Nanobody variants against a DUF2288 domain-containing protein

The target is a DUF2288 domain-containing protein from Cyanobacteriota: MGNIHEQLLEELAEVEWSDLIPHAQRDALIVVSDSLNLIEVAEAIAGDRVAQVQNWIGEKLLEKPTQEQLSDWNSHPDNLFNTLIVQPFVLIQAVV

The binder starts as this nanobody: QVQLQESGGGLVQPGGSLRLSCAASGFDVALDAMSWVRQAPGEGREWVSSIGPIGGNKYYADSVKGRFTIARDNVKNTLYLLMDSLKSDDTAVYYCARARDPKSLPADSWGQGTQVTVSS

Backbone model:
Amino acid sequence: MGNIHEQLLEELAEVEWSDLIPHAQRDALIVVSDSLNLIEVAEAIAGDRVAQVQNWIGEKLLEKPTQEQLSDWNSHPDNLFNTLIVQPFVLIQAVV
Amino acid sequence: QVQLQESGGGLVQPGGSLRLSCAASGFDVALDAMSWVRQAPGEGREWVSSIGPIGGNKYYADSVKGRFTIARDNVKNTLYLLMDSLKSDDTAVYYCARARDPKSLPADSWGQGTQVTVSS
Repeated sequence: MGNIHEQLLEELAEVEWSDLIPHAQRDALIVVSDSLNLIEVAEAIAGDRVAQVQNWIGEKLLEKPTQEQLSDWNSHPDNLFNTLIVQPFVLIQAVV
Repeated sequence: QVQLQESGGGLVQPGGSLRLSCAASGFDVALDAMSWVRQAPGEGREWVSSIGPIGGNKYYADSVKGRFTIARDNVKNTLYLLMDSLKSDDTAVYYCARARDPKSLPADSWGQGTQVTVSS
């Protein structure tokens, strides 16, 4: 049985915004602040670290996309994001 | 403004099933820990089940484990409690609640509740 960390590393993907639009339309995107490690966030959610995840949400380090963000990204559909799936959500973090 | 509206209760025979719904507005059910709590006549409120934020884990009181399932529909902003193998002891008003701290529940997160009655 592989550990969750190794599984998440294998699932980490870099995608263009255009590939994420269907997920945005179903309200399934969670934007992860560039101050956080995407694997660590996915591990905390999957690994039952409720208090830590709630702290990140309260500090606005995990949020659903704003309308302004969506409008901007729709105008730049080749913008890149790192992604991880934590069903039913897709965690996204902009590539800088 | 935060609002929670429970529905789906009713009268059911022992061994029966019900699905409770909790429609939320004013906040996103996916971004909070959410709970079901019940109150039988003459009793205090009893925690039943919780679900963590985002794709978080599900938790159950020992008295309902294996019989009840908590679920969340992100698109409808709705929390569910699927209740199977119902017993007379499950008779209560069921409330959903926003549980930002799993050890305490905000008072303003309660709806009117939905009555579940299990009787032969």

Every structure here is generated by a model, and every effect on binding is predicted by scoring those structures, not measured.

What happens when the binder's tyrosine 59 changes to arginine? Computed binding goes down. In CDR2, the second binding loop, Tyr59 rests against the target's Asp48 and hydrogen bonds to it. Arginine could in principle pair with that acid, but this variant cannot be placed reliably on the target, so the starting design stays.

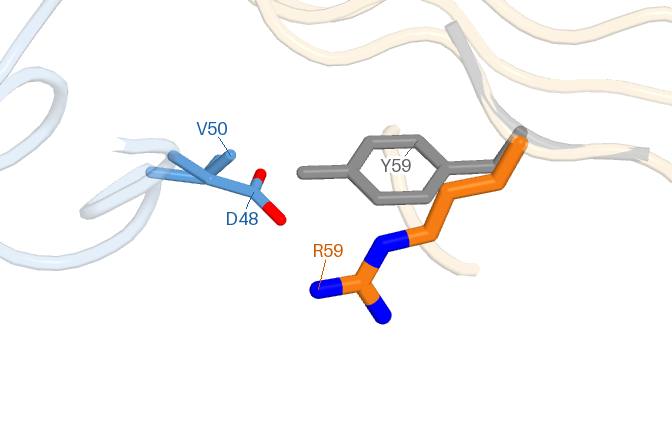
Tyrosine 59 to arginine, overlaid on the earlier pose, with the old side chain gray, the new one orange and the target's Asp48 and Val50 blue. Each close-up shows one of several predicted models, with close polar atoms joined by dashes; a bond that most other predictions lack is treated as absent in the text.

What about glycine 56 to histidine together with asparagine 57 to glutamate? This CDR2 pair is inferior by the score, and the binder's position is uncertain. Gly56 only grazes the target's Ile45, while Asn57 hydrogen bonds to the target's Asp48. Glutamate may repel that acid, though either change could be responsible.

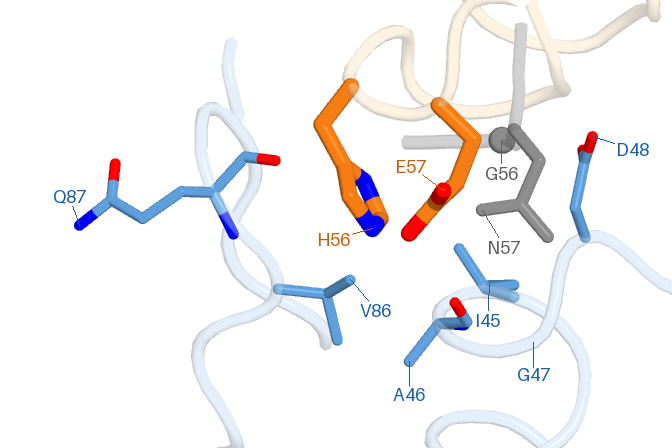
Glycine 56 to histidine and asparagine 57 to glutamate, near the target's Ile45, Asp48 and Gln87.

How do alanine 33 to isoleucine and glycine 52 to serine fare together? They bring a large predicted gain, making this the best design so far. In CDR1, Ala33 hardly reaches the target's Gln54, whereas Ile33 packs against both Val50 and Gln54 on a target helix. In CDR2, Ser52 gives the target's Asp48 a hydrogen bond where glycine had no lasting contact.

These additions seem to outweigh two losses: the binder's Pro53 leaves the target's Val53, and its Ala99 loses a backbone hydrogen bond to the target's Gln54. Both changes carry forward, with neither credited alone.

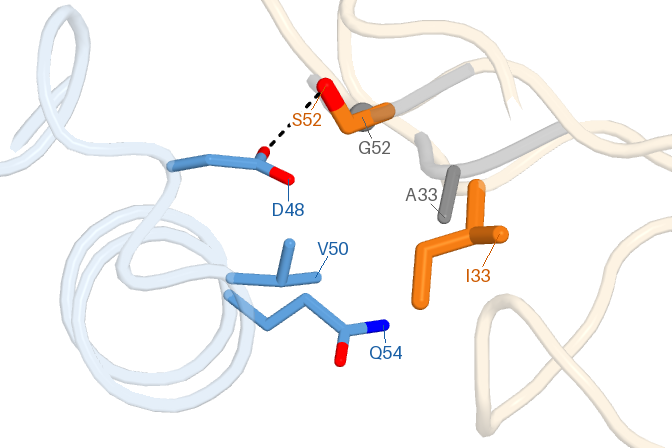
Alanine 33 to isoleucine and glycine 52 to serine, with the target's Asp48, Val50 and Gln54.

What follows from isoleucine 33 to proline plus serine 104 to threonine? The modelled interface deteriorates sharply, leaving no dependable pose. Proline may disturb the backbone and forfeit isoleucine's fit against the target's Val50 and Gln54. Ser104, in CDR3, has no regular target partner, but its replacement could also contribute.

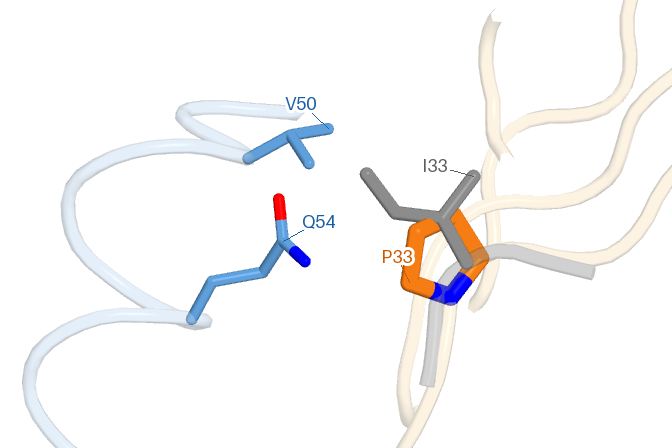
Isoleucine 33 to proline, beside the target's Val50 and Gln54.

And alanine 30 to arginine, in CDR1? The result is a large predicted loss. Ala30 sits against Phe89 on a target strand, and with arginine the model finds no convincing arrangement. A long, charged side chain probably fits poorly where a methyl group meets an aromatic ring.

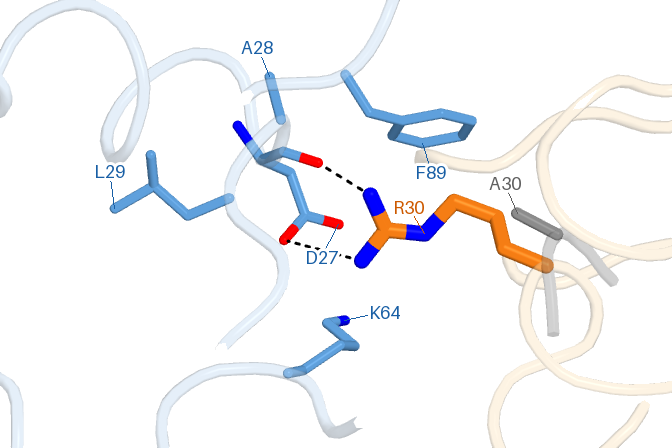
Alanine 30 to arginine, near the target's Asp27, Lys64 and Phe89.

What does serine 52 to aspartate do alongside isoleucine 54 to histidine? Computed binding falls steeply, and the binder's placement becomes unclear. Ser52 hydrogen bonds to the target's Asp48, while Ile54 lies among the target's Ile30, Ile45 and Phe89. An acid facing an acid and a polar ring in a hydrophobic patch are both plausible causes.

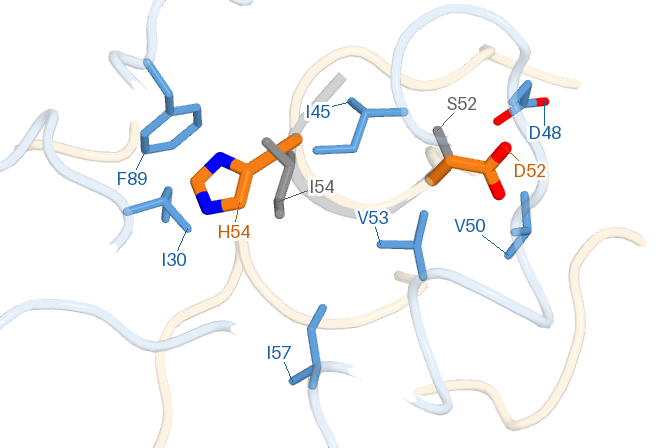
Serine 52 to aspartate and isoleucine 54 to histidine, overlaid on the earlier pose near the target's Ile30, Ile45, Asp48 and Phe89.

How does tyrosine 59 to phenylalanine compare? It is inferior to the best design so far by the score. The ring still touches the target's Asp48 and also meets Val50, but it has no hydroxyl for the hydrogen bond. This suggests that a polar link to Asp48 is worth more here than extra packing.

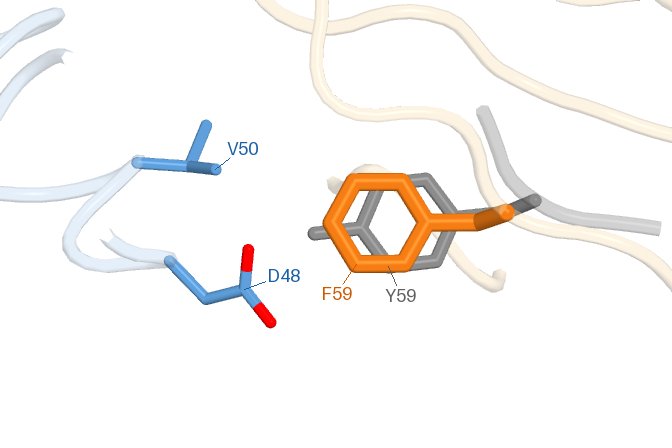
Tyrosine 59 to phenylalanine, with the target's Asp48 and Val50.

What about serine 52 to aspartate by itself? This alone produces a large predicted loss, with no trustworthy pose. Serine's hydroxyl can donate a hydrogen bond to the target's Asp48. A charged aspartate cannot, and probably repels it.

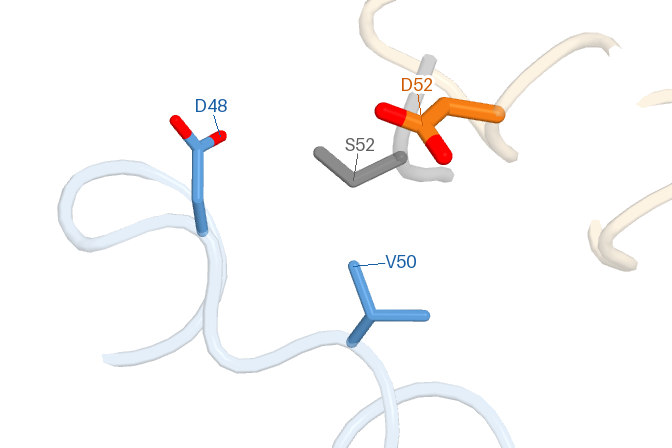
Serine 52 to aspartate, beside the target's Asp48 and Val50.

What comes of reversing a CDR3 charge, arginine 100 to aspartate? Computed binding is essentially unchanged, and Arg100 is kept. Either side chain only brushes the target's Gln54, which may be why the charge matters so little.

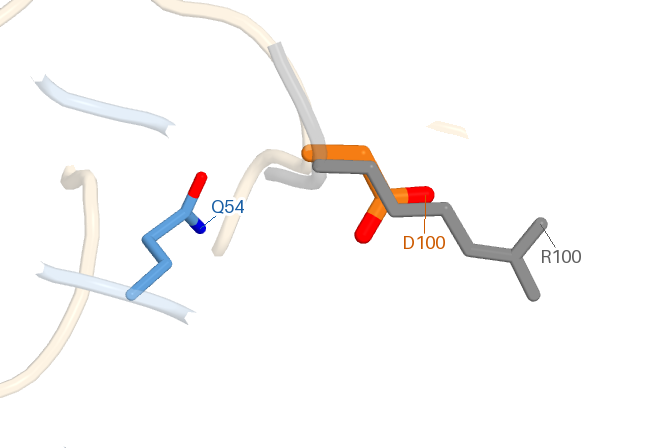
Arginine 100 to aspartate, near the target's Gln54.

How does aspartate 32 to serine, in CDR1, turn out? The modelled interface improves, and this variant becomes the best design so far. Neither residue keeps a consistent contact with the target, so the contacts do not explain the gain.

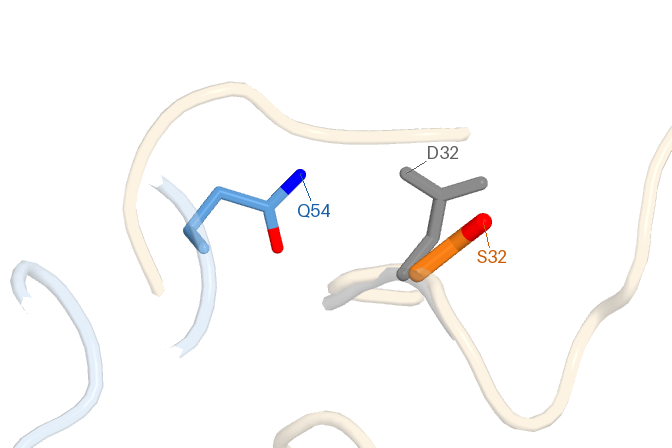
Aspartate 32 to serine, with the target's Gln54.

What is the effect of isoleucine 54 to methionine? The variant is far inferior by the score. Methionine keeps the contacts with the target's Ile45 and Phe89 and reaches Ile30 too. However, the binder's Pro53 comes off the target's Ile57, and its framework residue Asn74 loses hydrogen bonds to the target's Lys64 and Asp27 backbone. The longer chain may fit only by unsettling its neighbors.

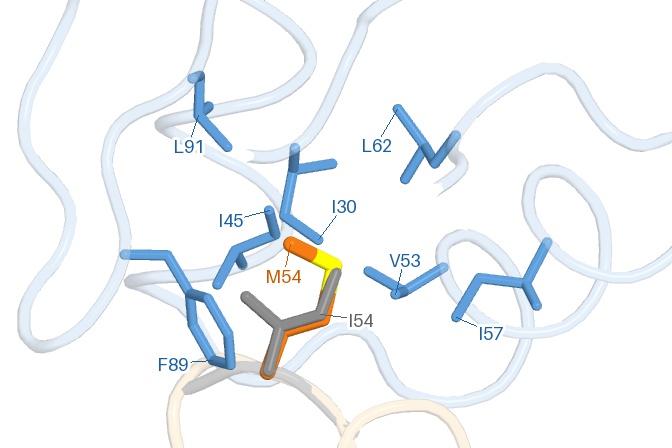
Isoleucine 54 to methionine, among the target's Ile30, Ile45, Ile57 and Phe89.

What does tyrosine 59 to arginine do in the current design? Computed binding goes up, and Arg59 joins the best design so far. Tyrosine's hydrogen bond to the target's Asp48 becomes a salt bridge between opposite charges. The same change was a predicted loss before the binder had Ser32, Ile33 and Ser52, so arginine may need a surrounding interface that holds it in position.

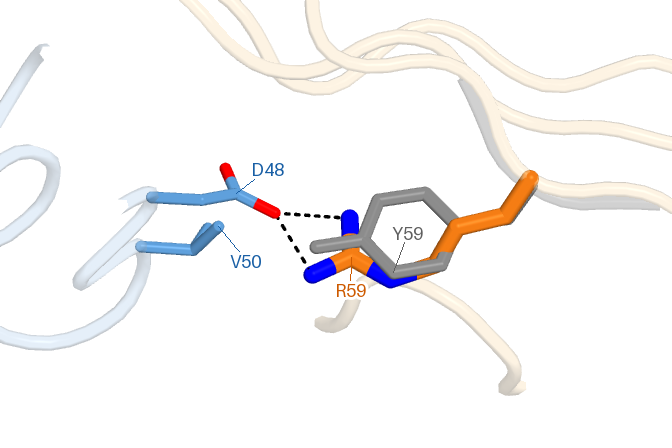
Tyrosine 59 to arginine, beside the target's Asp48 and Val50.

How about isoleucine 33 to aspartate with asparagine 57 to serine? A large predicted loss follows, and the model cannot settle on a pose. Aspartate puts a charge where isoleucine covered the target's Val50 and Gln54, and serine may be too short to reproduce asparagine's hydrogen bond to the target's Asp48. Their effects cannot be separated.

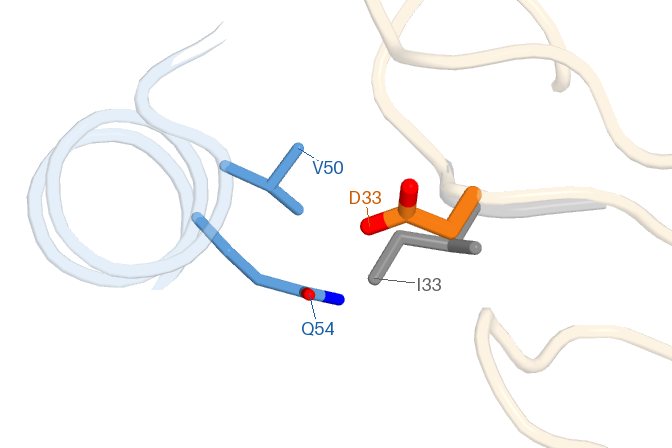
Isoleucine 33 to aspartate, with the target's Val50 and Gln54.

And isoleucine 33 to glutamine alone? The modelled interface deteriorates greatly. Glutamine still meets the target's Val50 but no longer Gln54. The binder's Pro53 trades the target's Ile57 for Val50 and Val53, and its Ala99 regains the backbone hydrogen bond to the target's Gln54. These apparently cannot replace a branched, hydrophobic side chain lying against the helix.

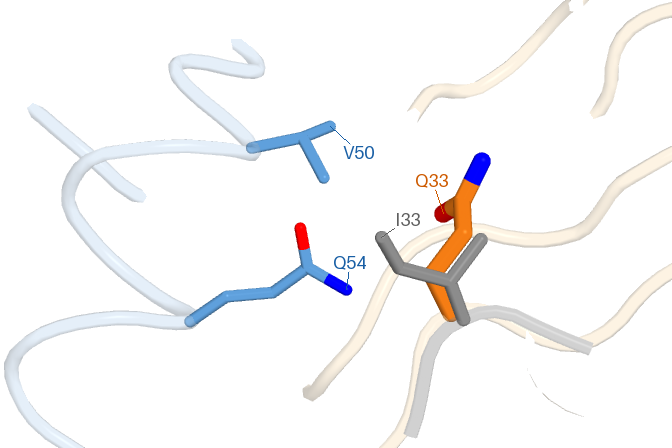
Isoleucine 33 to glutamine, beside the target's Val50 and Gln54.

What happens with aspartate 28 to tyrosine, in CDR1? Computed binding drops a long way. Asp28 forms a salt bridge with Lys64 in a target loop. Bulky, neutral tyrosine cannot supply that charge pairing, which may explain why the variant has no well-defined placement.

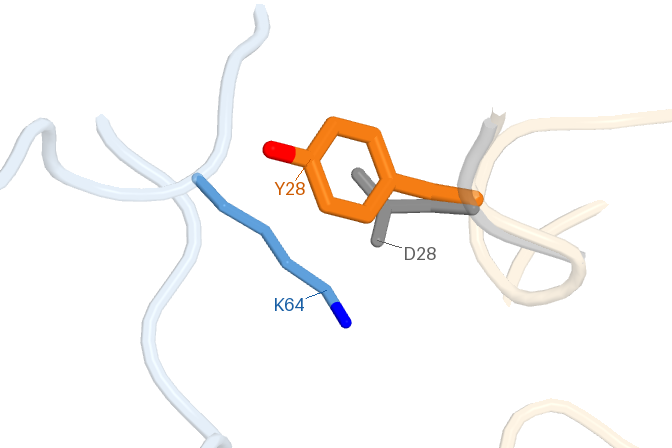
Aspartate 28 to tyrosine, overlaid on the earlier pose beside the target's Lys64.

Where do proline 53 to phenylalanine and glycine 56 to aspartate lead? The pair is far inferior by the score, with its pose in doubt. Pro53 rests on the target's Ile57, while Gly56 has no stable partner. Proline and glycine both influence backbone shape, so replacing them may distort CDR2, or the larger ring may crowd the target helix.

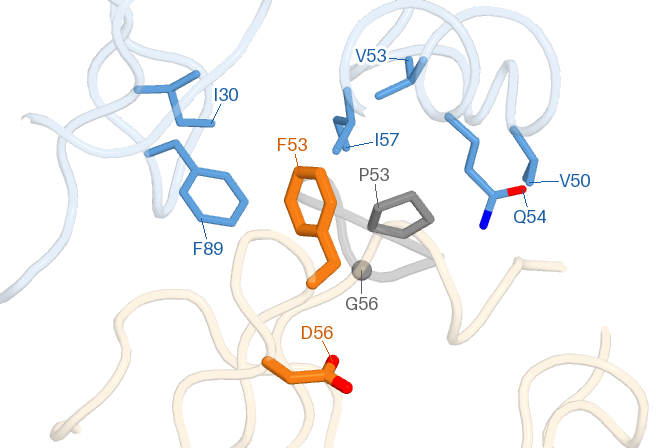
Proline 53 to phenylalanine and glycine 56 to aspartate, near the target's Val50, Val53, Ile57 and Phe89.

How does serine 52 to arginine fare? It brings a large predicted loss, and the binder cannot be positioned with confidence. Arginine's charge should complement the target's Asp48, serine's hydrogen-bond partner, but there may be too little room. Together with the aspartate result, this suggests a site for a small, neutral donor.

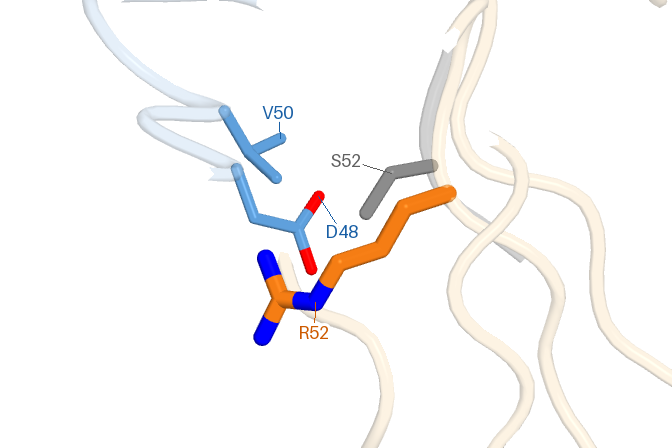
Serine 52 to arginine, beside the target's Asp48 and Val50.

What if glycine 56 to aspartate comes with arginine 59 to tyrosine? The outcome is a predicted loss. Asp56 only skims the target's Gln87 and Pro88, and Tyr59 exchanges the salt bridge to the target's Asp48 for a hydrogen bond and packing. The binder's Ile54, Asn57 and Arg72 gain contacts with the target's Leu62, Ile45 backbone and Phe89, respectively, but its Asn74 loses its hydrogen bonds. The lost polar links may count for more, though neither change is isolated here.

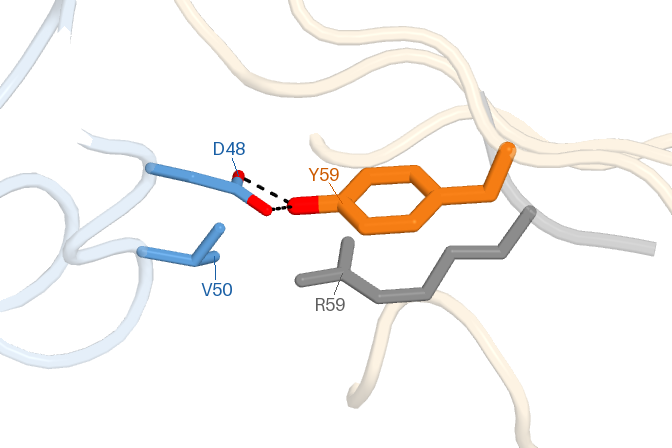
Arginine 59 to tyrosine, with the target's Asp48 and Val50.

What about alanine 99 to tyrosine, in CDR3? The modelled interface deteriorates sharply. Like alanine, tyrosine scarcely meets the target's Gln54, but the binder shifts and its Pro102 comes away from the target's Val50. The ring may displace the loop without adding a useful contact.

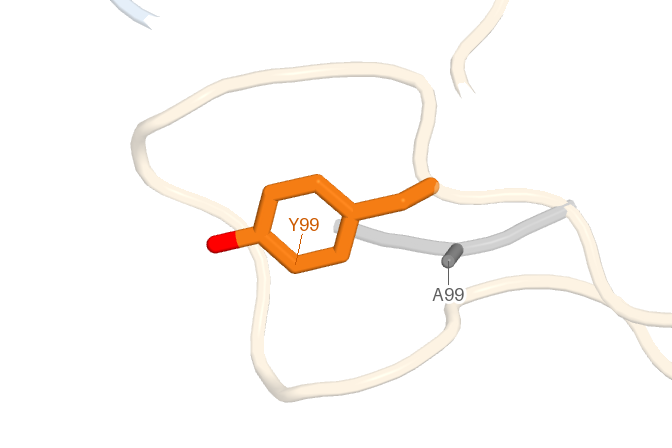
Alanine 99 to tyrosine, with no target residue near enough to draw.

The best design overall combines aspartate 32 to serine, alanine 33 to isoleucine, glycine 52 to serine and tyrosine 59 to arginine. It is far superior to the start by the score, and its interface is modelled with confidence.

Its sequence is: QVQLQESGGGLVQPGGSLRLSCAASGFDVALSIMSWVRQAPGEGREWVSSISPIGGNKRYADSVKGRFTIARDNVKNTLYLLMDSLKSDDTAVYYCARARDPKSLPADSWGQGTQVTVSS

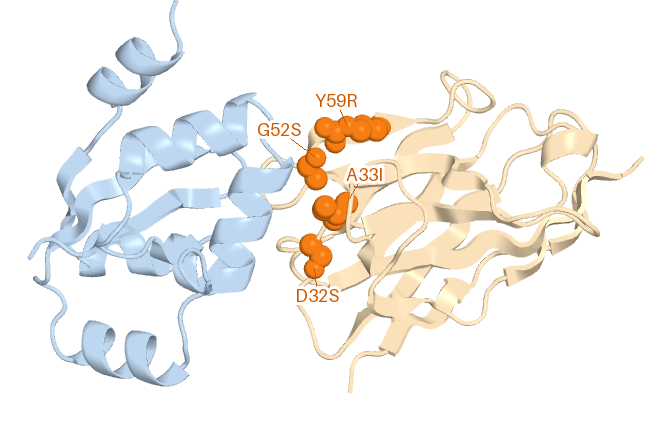
The whole final complex, with the target pale blue, the binder pale orange and the side chains that differ from the start as orange spheres.

Against this target, the predictions favor an interface carried mainly by CDR1 and CDR2. Its hydrophobic part has branched Ile33 against the target's Val50 and Gln54, and branched Ile54 among the target's Ile45, Ile57 and Phe89. The binder's small Ala30 also meets that phenylalanine, its Leu31 and Pro53 cover the target's Ile57, and its Pro102 rests on the target's Val50.

Around the target's Asp48, they favor hydrogen bonds from the binder's Ser52 and Asn57, plus a salt bridge from Arg59 once the other three changes are present. The target's Lys64 is matched by an acid at binder position 28 and a hydrogen bond from Asn74.

They weigh against polar side chains at binder position 33, acid or bulk at 52, methionine at 54, arginine at 30, phenylalanine at 59 and tyrosine at 28 or 99. Extra contacts appear to be a poor trade when they cost the existing polar links.